# Nanobody substitutions against dihydrodipicolinate reductase

The target is dihydrodipicolinate reductase from Paracoccaceae, possibly a single domain of it.

Target sequence: MKSAAIAILLLIGASGAASAQEVWNRLKGLDLNNGLVAQRLRFDDGATQSFGEDGSTRYAGDTSRRGHWKVAEDKLCAAWPPTVDWACYRVHRSGDGKRLRFTAEDGSETFATYMSR

Starting nanobody, numbered sequentially along the chain: QVQLQESGGGLVQAGESLRLSCAASGGTFSTYAMGWFRQAPGKEREFVASISRSGDSSYAMDFVKGRFTISRDNSKNTLYLQMNSLKPEDTAVYYCAAIEIPTTPRGGPQPVYWGQGTQVTVSS

Predicted complex (target, then binder):
């Protein structure tokens, strides 16, 4: 068997490097909403967040906080009293569907994992 | 780091008006939401009103709604609170605060910078 059979499987070079890149799929509109509603997420620091159908969202970590969420312009937007600003994030889901990546306006990224219900 | 300094407090009679100002320096004022808080003697500090980074949206608590108006001028790095129809119950030290906009969807910090406060006293 020639090394070409392994090469069609992209083992050494640039093709293998491209296939080794982590796949992230942008969530938009209804898919974004459905990917969050009634879900619980765990962030790297152990804190959690849930997203209610009523537009409520709850952070739970060392303390508990309540805020508001919506999907607008294909982004997750959240507002946390006392501020009235909405902060919005582009949301990507990993290829295996287990993780979410949130990208803020300044380009900073935050990662979370779906929790079992 | 942002420094905040309130001014415009004083002694007034019930029914009168005052305008508070909060001057910001040492940072980029327009990147913060802003708020007014107050603390009466023997009470906990309480939220009064807040305004978005752009100034396009604001919120005021029911106990001051219709009487107090929050506004900002980002070109002057200044936050304002117009207080009309003042009542003795409005007597307090008034603080401005800068509120950081979260970079994560799970919530953000509470107000991160505070002014030193300005006294408002409303006599009956």
């Amino acid at each position: 068997m020639k090394s070409a059979a392994i090469a069609i499987l992209l083992l050494i070079g640039a093709s293998g490097a491209a296939s080794a890149q982590e796949v992230w799929n942008r969530l938009k509109g209804l898919d974004l909403n459905n990917g969050l509603v009634a879900q619980r997420l765990r962030f790297d620091d152990g804190a959690t967040q849930s997203f209610g159908e009523d537009g409520s969202t709850r952070y739970a970590g060392d303390t508990s906080r309540r805020g508001h969420w919506k999907v607008a312009e294909d982004k997750l937007c959240a507002a946390w009293p006392p501020t009235v600003d909405w902060a919005c994030y582009r949301v990507h889901r990993s290829g295996d569907g287990k993780r979410l990546r949130f990208t803020a306006e300044d380009g900073s990224e935050t990662f979370a994992t779906y929790m079992s219900r | 780091q942002v420094q905040l300094q309130e001014s415009g407090g004083g002694l007034v009679q019930a029914g009168e008006s005052l305008r508070l100002s909060c001057a910001a320096s040492g940072g980029t004022f327009s990147t913060y939401a802003m708020g007014w808080f107050r603390q009466a003697p023997g009470k906990e500090r309480e939220f009064v009103a807040s305004i978005s980074r752009s100034g396009d949206s604001s919120y005021a608590m029911d106990f001051v709604k219709g009487r107090f108006t929050i506004s900002r001028d980002n070109s002057k790095n200044t936050l304002y609170l117009q207080m009309n129809s003042l009542k003795p119950e409005d007597t307090a030290v008034y603080y401005c605060a800068a509120i950081e906009i979260p970079t994560t969807p799970r919530g953000g910090p509470q107000p991160v910078y505070w002014g030193q406060g300005t006294q408002v006293t409303v006599s009956s």

All structures here are computed models, so every effect on binding is a prediction rather than a measurement.

## Trial 1: S50→D

S50→D, in the binder's CDR2, is expected to reduce affinity, so the starting design remains the reference. Serine hydrogen-bonds to the backbone of target P82, whereas the aspartate variant has no reliable docked model. A carboxylate probably cannot replace the hydroxyl as a hydrogen-bond donor, and its charge would be costly to bury.

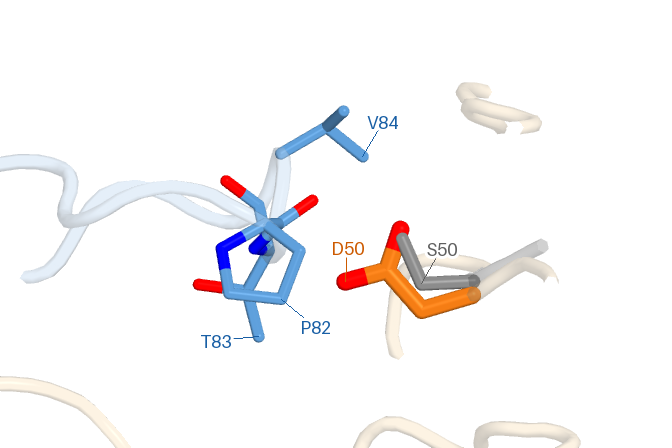
S50→D near target P82, T83 and V84, with the old side chain gray, the new one orange and the target's residues blue. Throughout, dashed lines are the polar contacts of just the one model drawn; the text goes by what most predictions agree on, which may be fewer bonds.

## Trial 2: T104→S

T104→S, in CDR3, is predicted to be advantageous and enters the reference. Both residues make a backbone hydrogen bond to target Y89 and rest against target T110. These unchanged contacts do not explain the gain, though losing threonine's methyl branch may let the loop settle more comfortably.

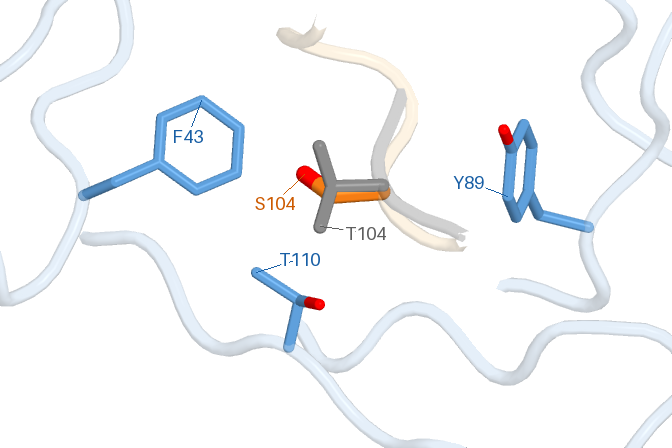
T104→S with target F43, Y89 and T110.

## Trial 3: T103→L

The neighboring CDR3 substitution T103→L ranks about level with the reference and is not kept. Threonine packs against target S108, while leucine only grazes target Y89, A104, D106, S108 and T110. The larger hydrophobic side chain seems to find no pocket to fill.

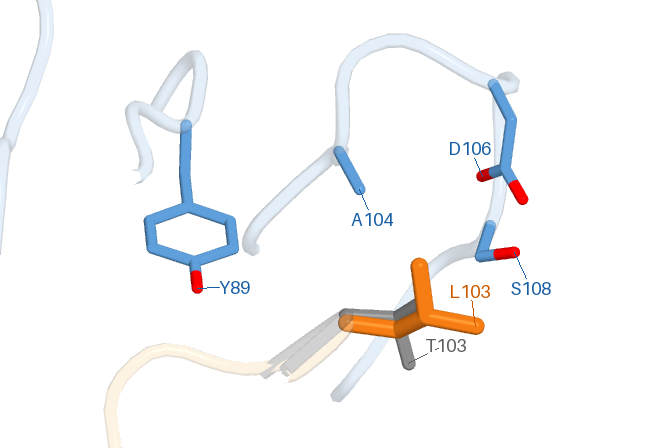
T103→L among target Y89, A104, D106 and S108.

## Trial 4: P102→I

P102→I, also in CDR3, is predicted to be severely damaging and is discarded. Proline's backbone hydrogen-bonds to target Y89, but with isoleucine the complex cannot be modeled with confidence. Proline's ring restricts backbone rotation, so it may hold this stretch of the loop in a shape that fits the target.

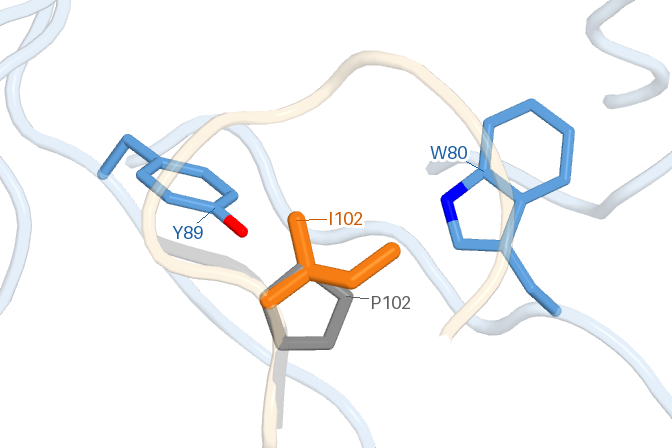
P102→I beside target W80 and Y89.

## Trial 5: R53→T

With R53→T in CDR2, the design ranks far worse, and the reference keeps arginine. R53 engages target D85 through a backbone hydrogen bond, packing and a salt bridge. The threonine variant yields no trustworthy binding arrangement, plausibly because a short, neutral side chain lacks the reach and charge to pair with this acidic loop.

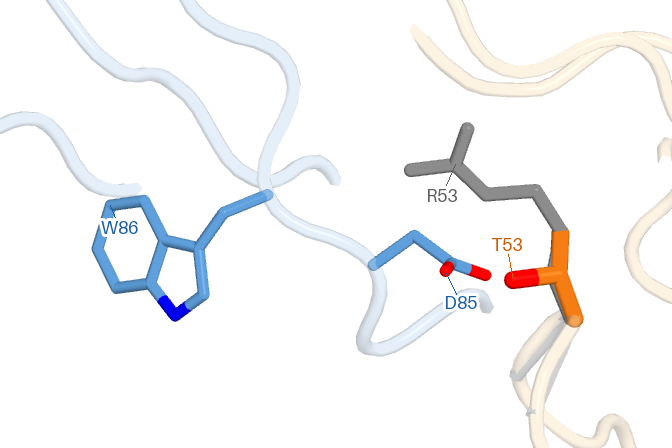
R53→T near target D85 and W86, with the variant laid onto the earlier design's pose.

## Trial 6: P105→F

P105→F is expected to reduce affinity sharply and is dropped. This CDR3 proline nestles against target L76, Y89 and F102, while its backbone hydrogen-bonds to target Q49 and W80. Phenylalanine leaves the nanobody's placement uncertain. The site is hydrophobic, but a large aromatic side chain may be too much for it.

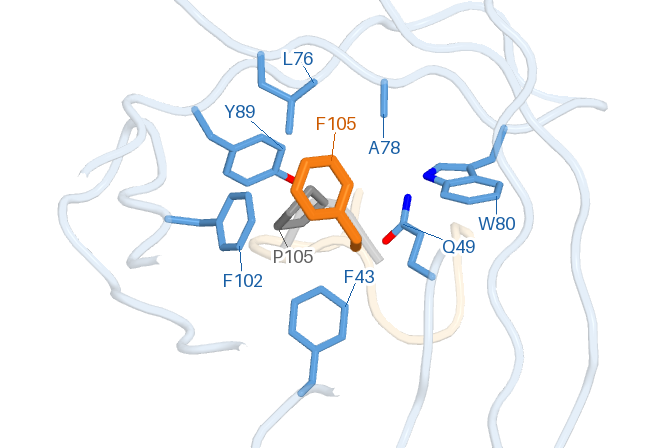
P105→F amid target F43, Q49, L76, A78, W80, Y89 and F102.

## Trial 7: I101→L

I101→L, in CDR3, ranks worse, so isoleucine stays. Either side chain packs against target D85, and the contacts offer no explanation. Moving the branch point away from the backbone may alter the loop's preferred shape.

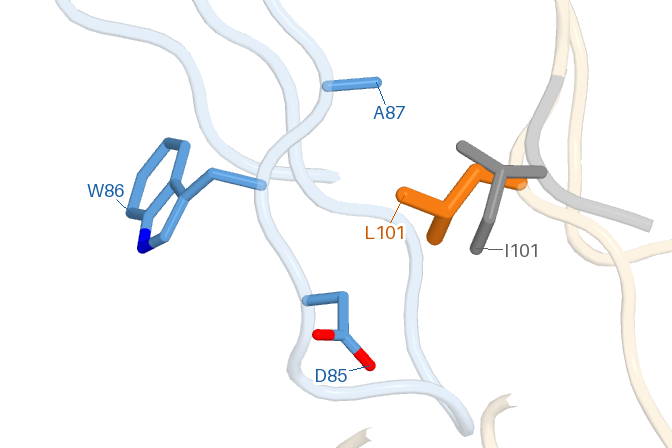
I101→L next to target D85, W86 and A87.

## Trial 8: P105→L

P105→L is predicted to be highly damaging and is not adopted. Proline's fit against target L76, Y89 and F102 again gives way to a complex with no dependable model. The shared result for leucine and phenylalanine suggests that hydrophobicity is insufficient: the site probably needs proline's compactness, its backbone constraint, or both.

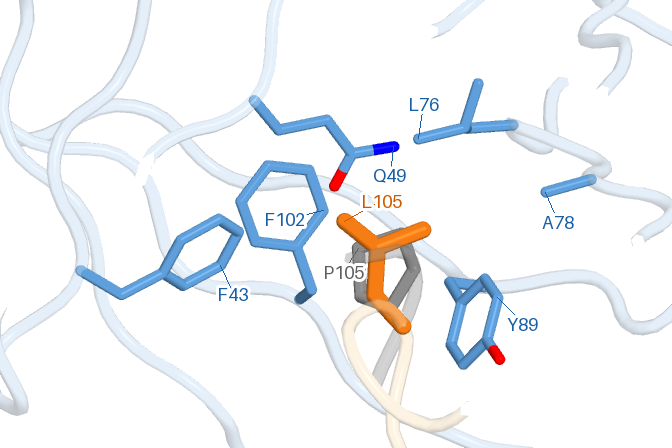
P105→L amid target F43, Q49, L76, A78, Y89 and F102.

## Trial 9: T103→R

T103→R is predicted to be tolerated without benefit, leaving the reference unchanged. Arginine trades threonine's packing on target S108 for a salt bridge to target D106. An ion pair can contribute little when water competes for both charges, which may be the case here.

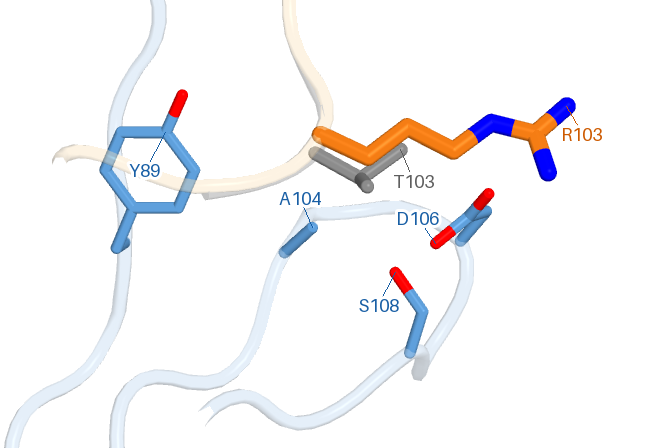
T103→R with target Y89, A104, D106 and S108.

## Trial 10: S52→K

In CDR2, S52→K ranks far worse and is set aside. Serine makes only glancing contact with target V84 and D85, yet the lysine variant cannot be placed reliably. Although lysine could in principle pair with D85, there is probably too little room for it. A lightly contacting residue can still occupy a tight space.

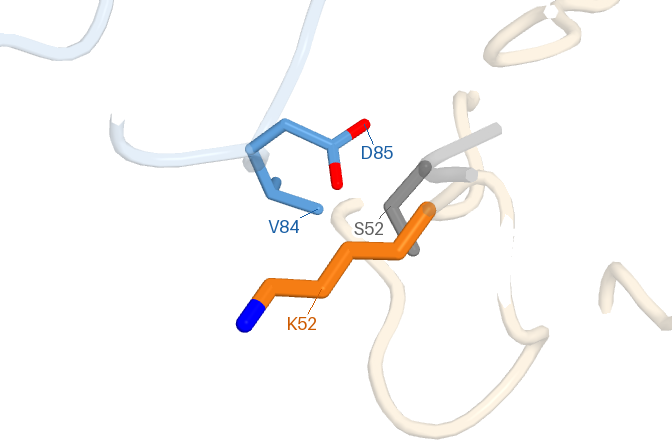
S52→K beside target V84 and D85.

## Trial 11: T103→S

T103→S is expected to leave affinity about the same and is not carried forward. Threonine's packing on target S108 fades to light contact with target Y89, A104 and S108. Elsewhere, binder R53 gains a salt bridge to target E105, with no net predicted benefit.

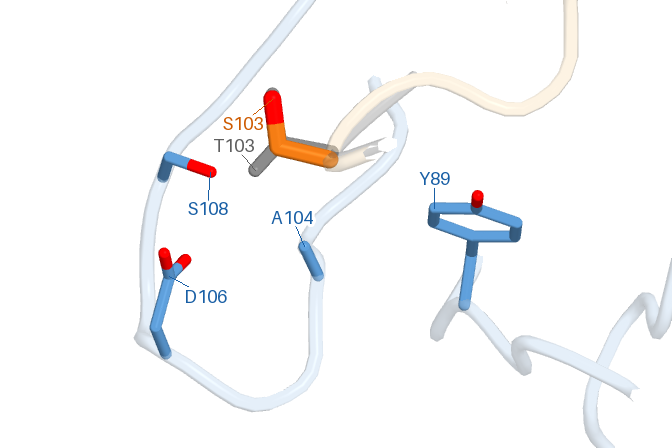
T103→S near target Y89, A104, D106 and S108.

## Trial 12: I99→F

I99→F, in CDR3, is expected to enhance affinity and joins S104 in the reference. Isoleucine packs on target T83, while phenylalanine reaches both T83 and P82, and its broad ring plausibly covers this loop better. Nearby contacts shift too: binder I101 leaves target D85, and binder P102 packs on target A87 while losing its backbone hydrogen bond to target Y89. That bond therefore seems not to be the main value of P102.

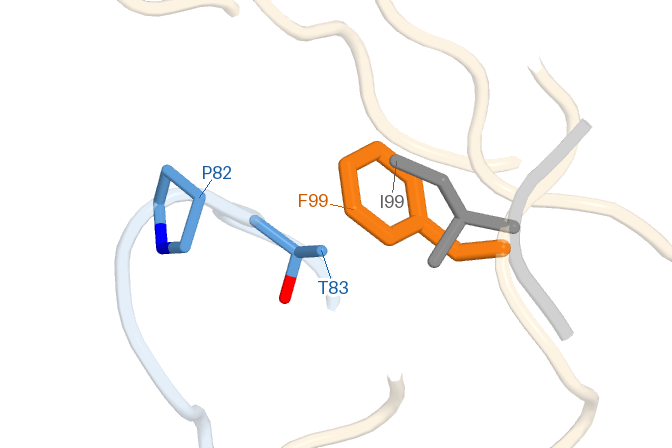
I99→F against target P82 and T83.

## Trial 13: T103→H

T103→H is predicted to be damaging, so threonine is retained. In the current reference, threonine merely brushes the target, whereas histidine hydrogen-bonds to target D106 and S108. The added bonds do not account for a loss. Perhaps accommodating the rigid ring costs more than they return, a cost that leucine, arginine and serine did not show in the earlier reference.

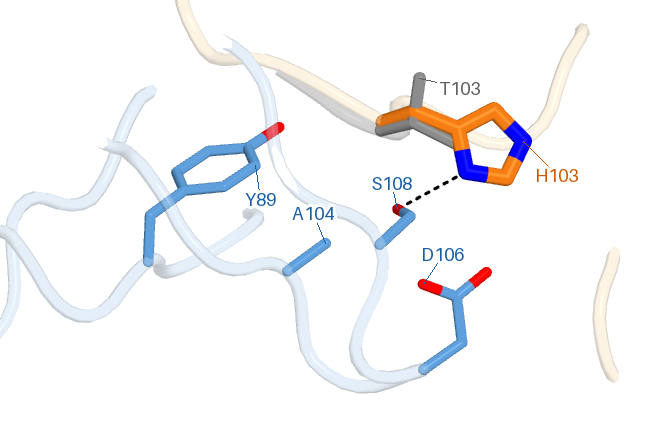
T103→H with target Y89, A104, D106 and S108.

## Trial 14: S57→D

The CDR2 substitution S57→D is predicted to be neutral, and the reference stands. Aspartate packs on target V84 as serine does, while binder A33 gains contact with target D85 and binder Y59 with target V84. The charge is apparently tolerated, perhaps because it can face water.

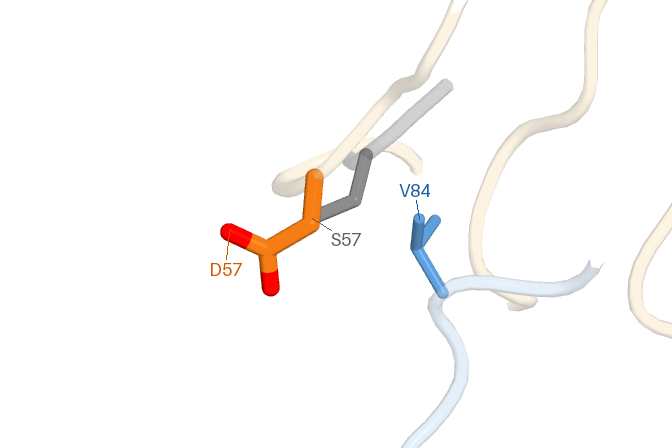
S57→D beside target V84.

## Trial 15: G107→Y

G107→Y, in CDR3, ranks better and is added to the reference. Glycine has no side chain and scarcely meets target Y59 and W80. Tyrosine packs against target Y59, and binder A33 also comes to rest on target D85. The predicted gain plausibly comes from laying an aromatic ring on a previously underused aromatic surface.

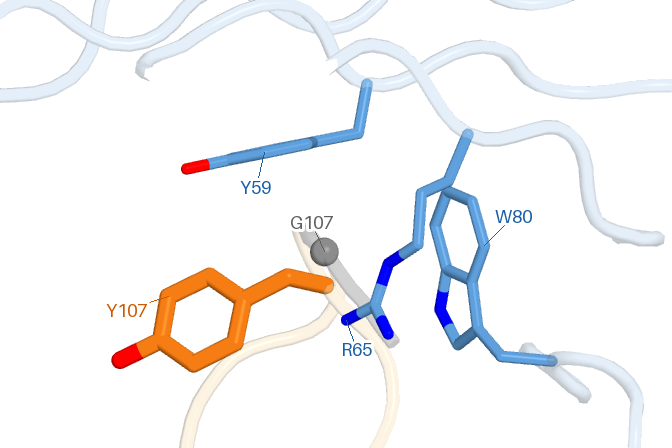
G107→Y near target Y59, R65 and W80.

## Trial 16: S57→F

S57→F is expected to reduce affinity and is rejected. Unlike serine or aspartate, phenylalanine hardly contacts target V84. Binder F99 and P109 gain packing on target P82 and T83, respectively, but binder A33 and S52 lose target D85, and binder R53 loses a hydrogen bond to the backbone of target W86. The bulky ring may shift how the nanobody sits on this loop.

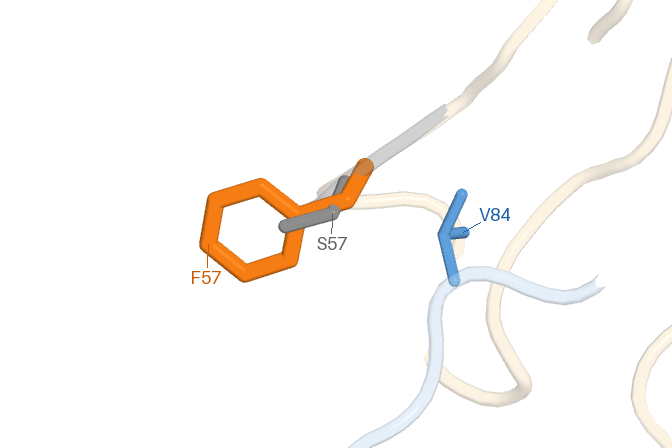
S57→F beside target V84.

## Trial 17: S52→A

S52→A ranks about the same as the reference and is not kept. Serine now packs on target V84 and D85, and alanine preserves that packing. Taken with the lysine result, this suggests that small size matters here more than the hydroxyl.

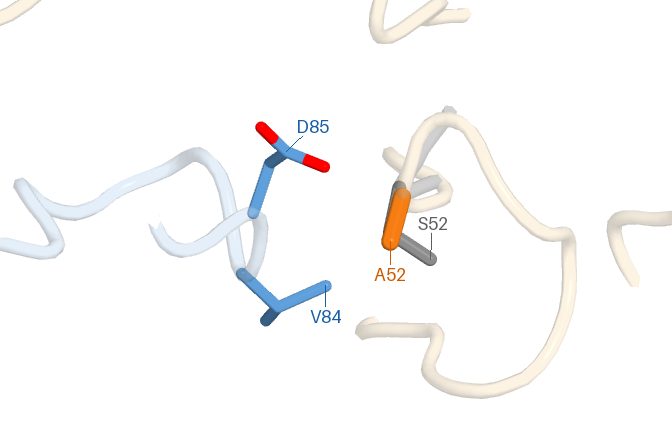
S52→A with target V84 and D85.

## The resulting design

The best design carries I99→F/T104→S/G107→Y. It ranks far better than the start, and its interface is predicted with confidence.

Final sequence: QVQLQESGGGLVQAGESLRLSCAASGGTFSTYAMGWFRQAPGKEREFVASISRSGDSSYAMDFVKGRFTISRDNSKNTLYLQMNSLKPEDTAVYYCAAFEIPTSPRYGPQPVYWGQGTQVTVSS

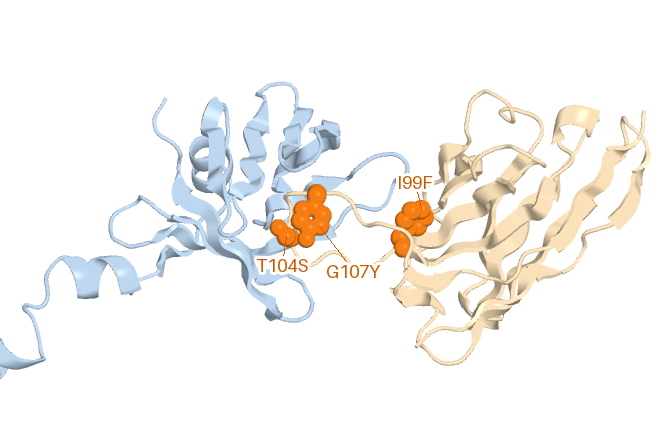
The whole final complex, with the target pale blue, the binder pale orange and the side chains that differ from the start as orange spheres.

## What the predictions favor

Along the target's P82–W86 loop, the models favor arginine at binder position 53, paired with target D85 and E105, and phenylalanine at 99 against target T83. They prefer serine to aspartate at binder 50, beside the backbone of target P82, and small side chains at 52 and 57. Framework F47 also packs on target P82 but was not varied.

On the target's strands, the predictions favor proline at binder 102 and 105, the latter seated against target L76, Y89 and F102. They also prefer isoleucine to leucine at binder 101, serine to threonine at 104, and tyrosine at 107 against target Y59. Binder R106 forms a salt bridge with target D45, and the backbone of binder G108 hydrogen-bonds to target R65, though neither position was tested.

The changes predicted to be most harmful are replacing binder P102 or P105, losing R53, and putting lysine at 52. An aromatic ring is also disfavored at 57, and no replacement tried at 103 brings a predicted gain, even those that add polar contacts.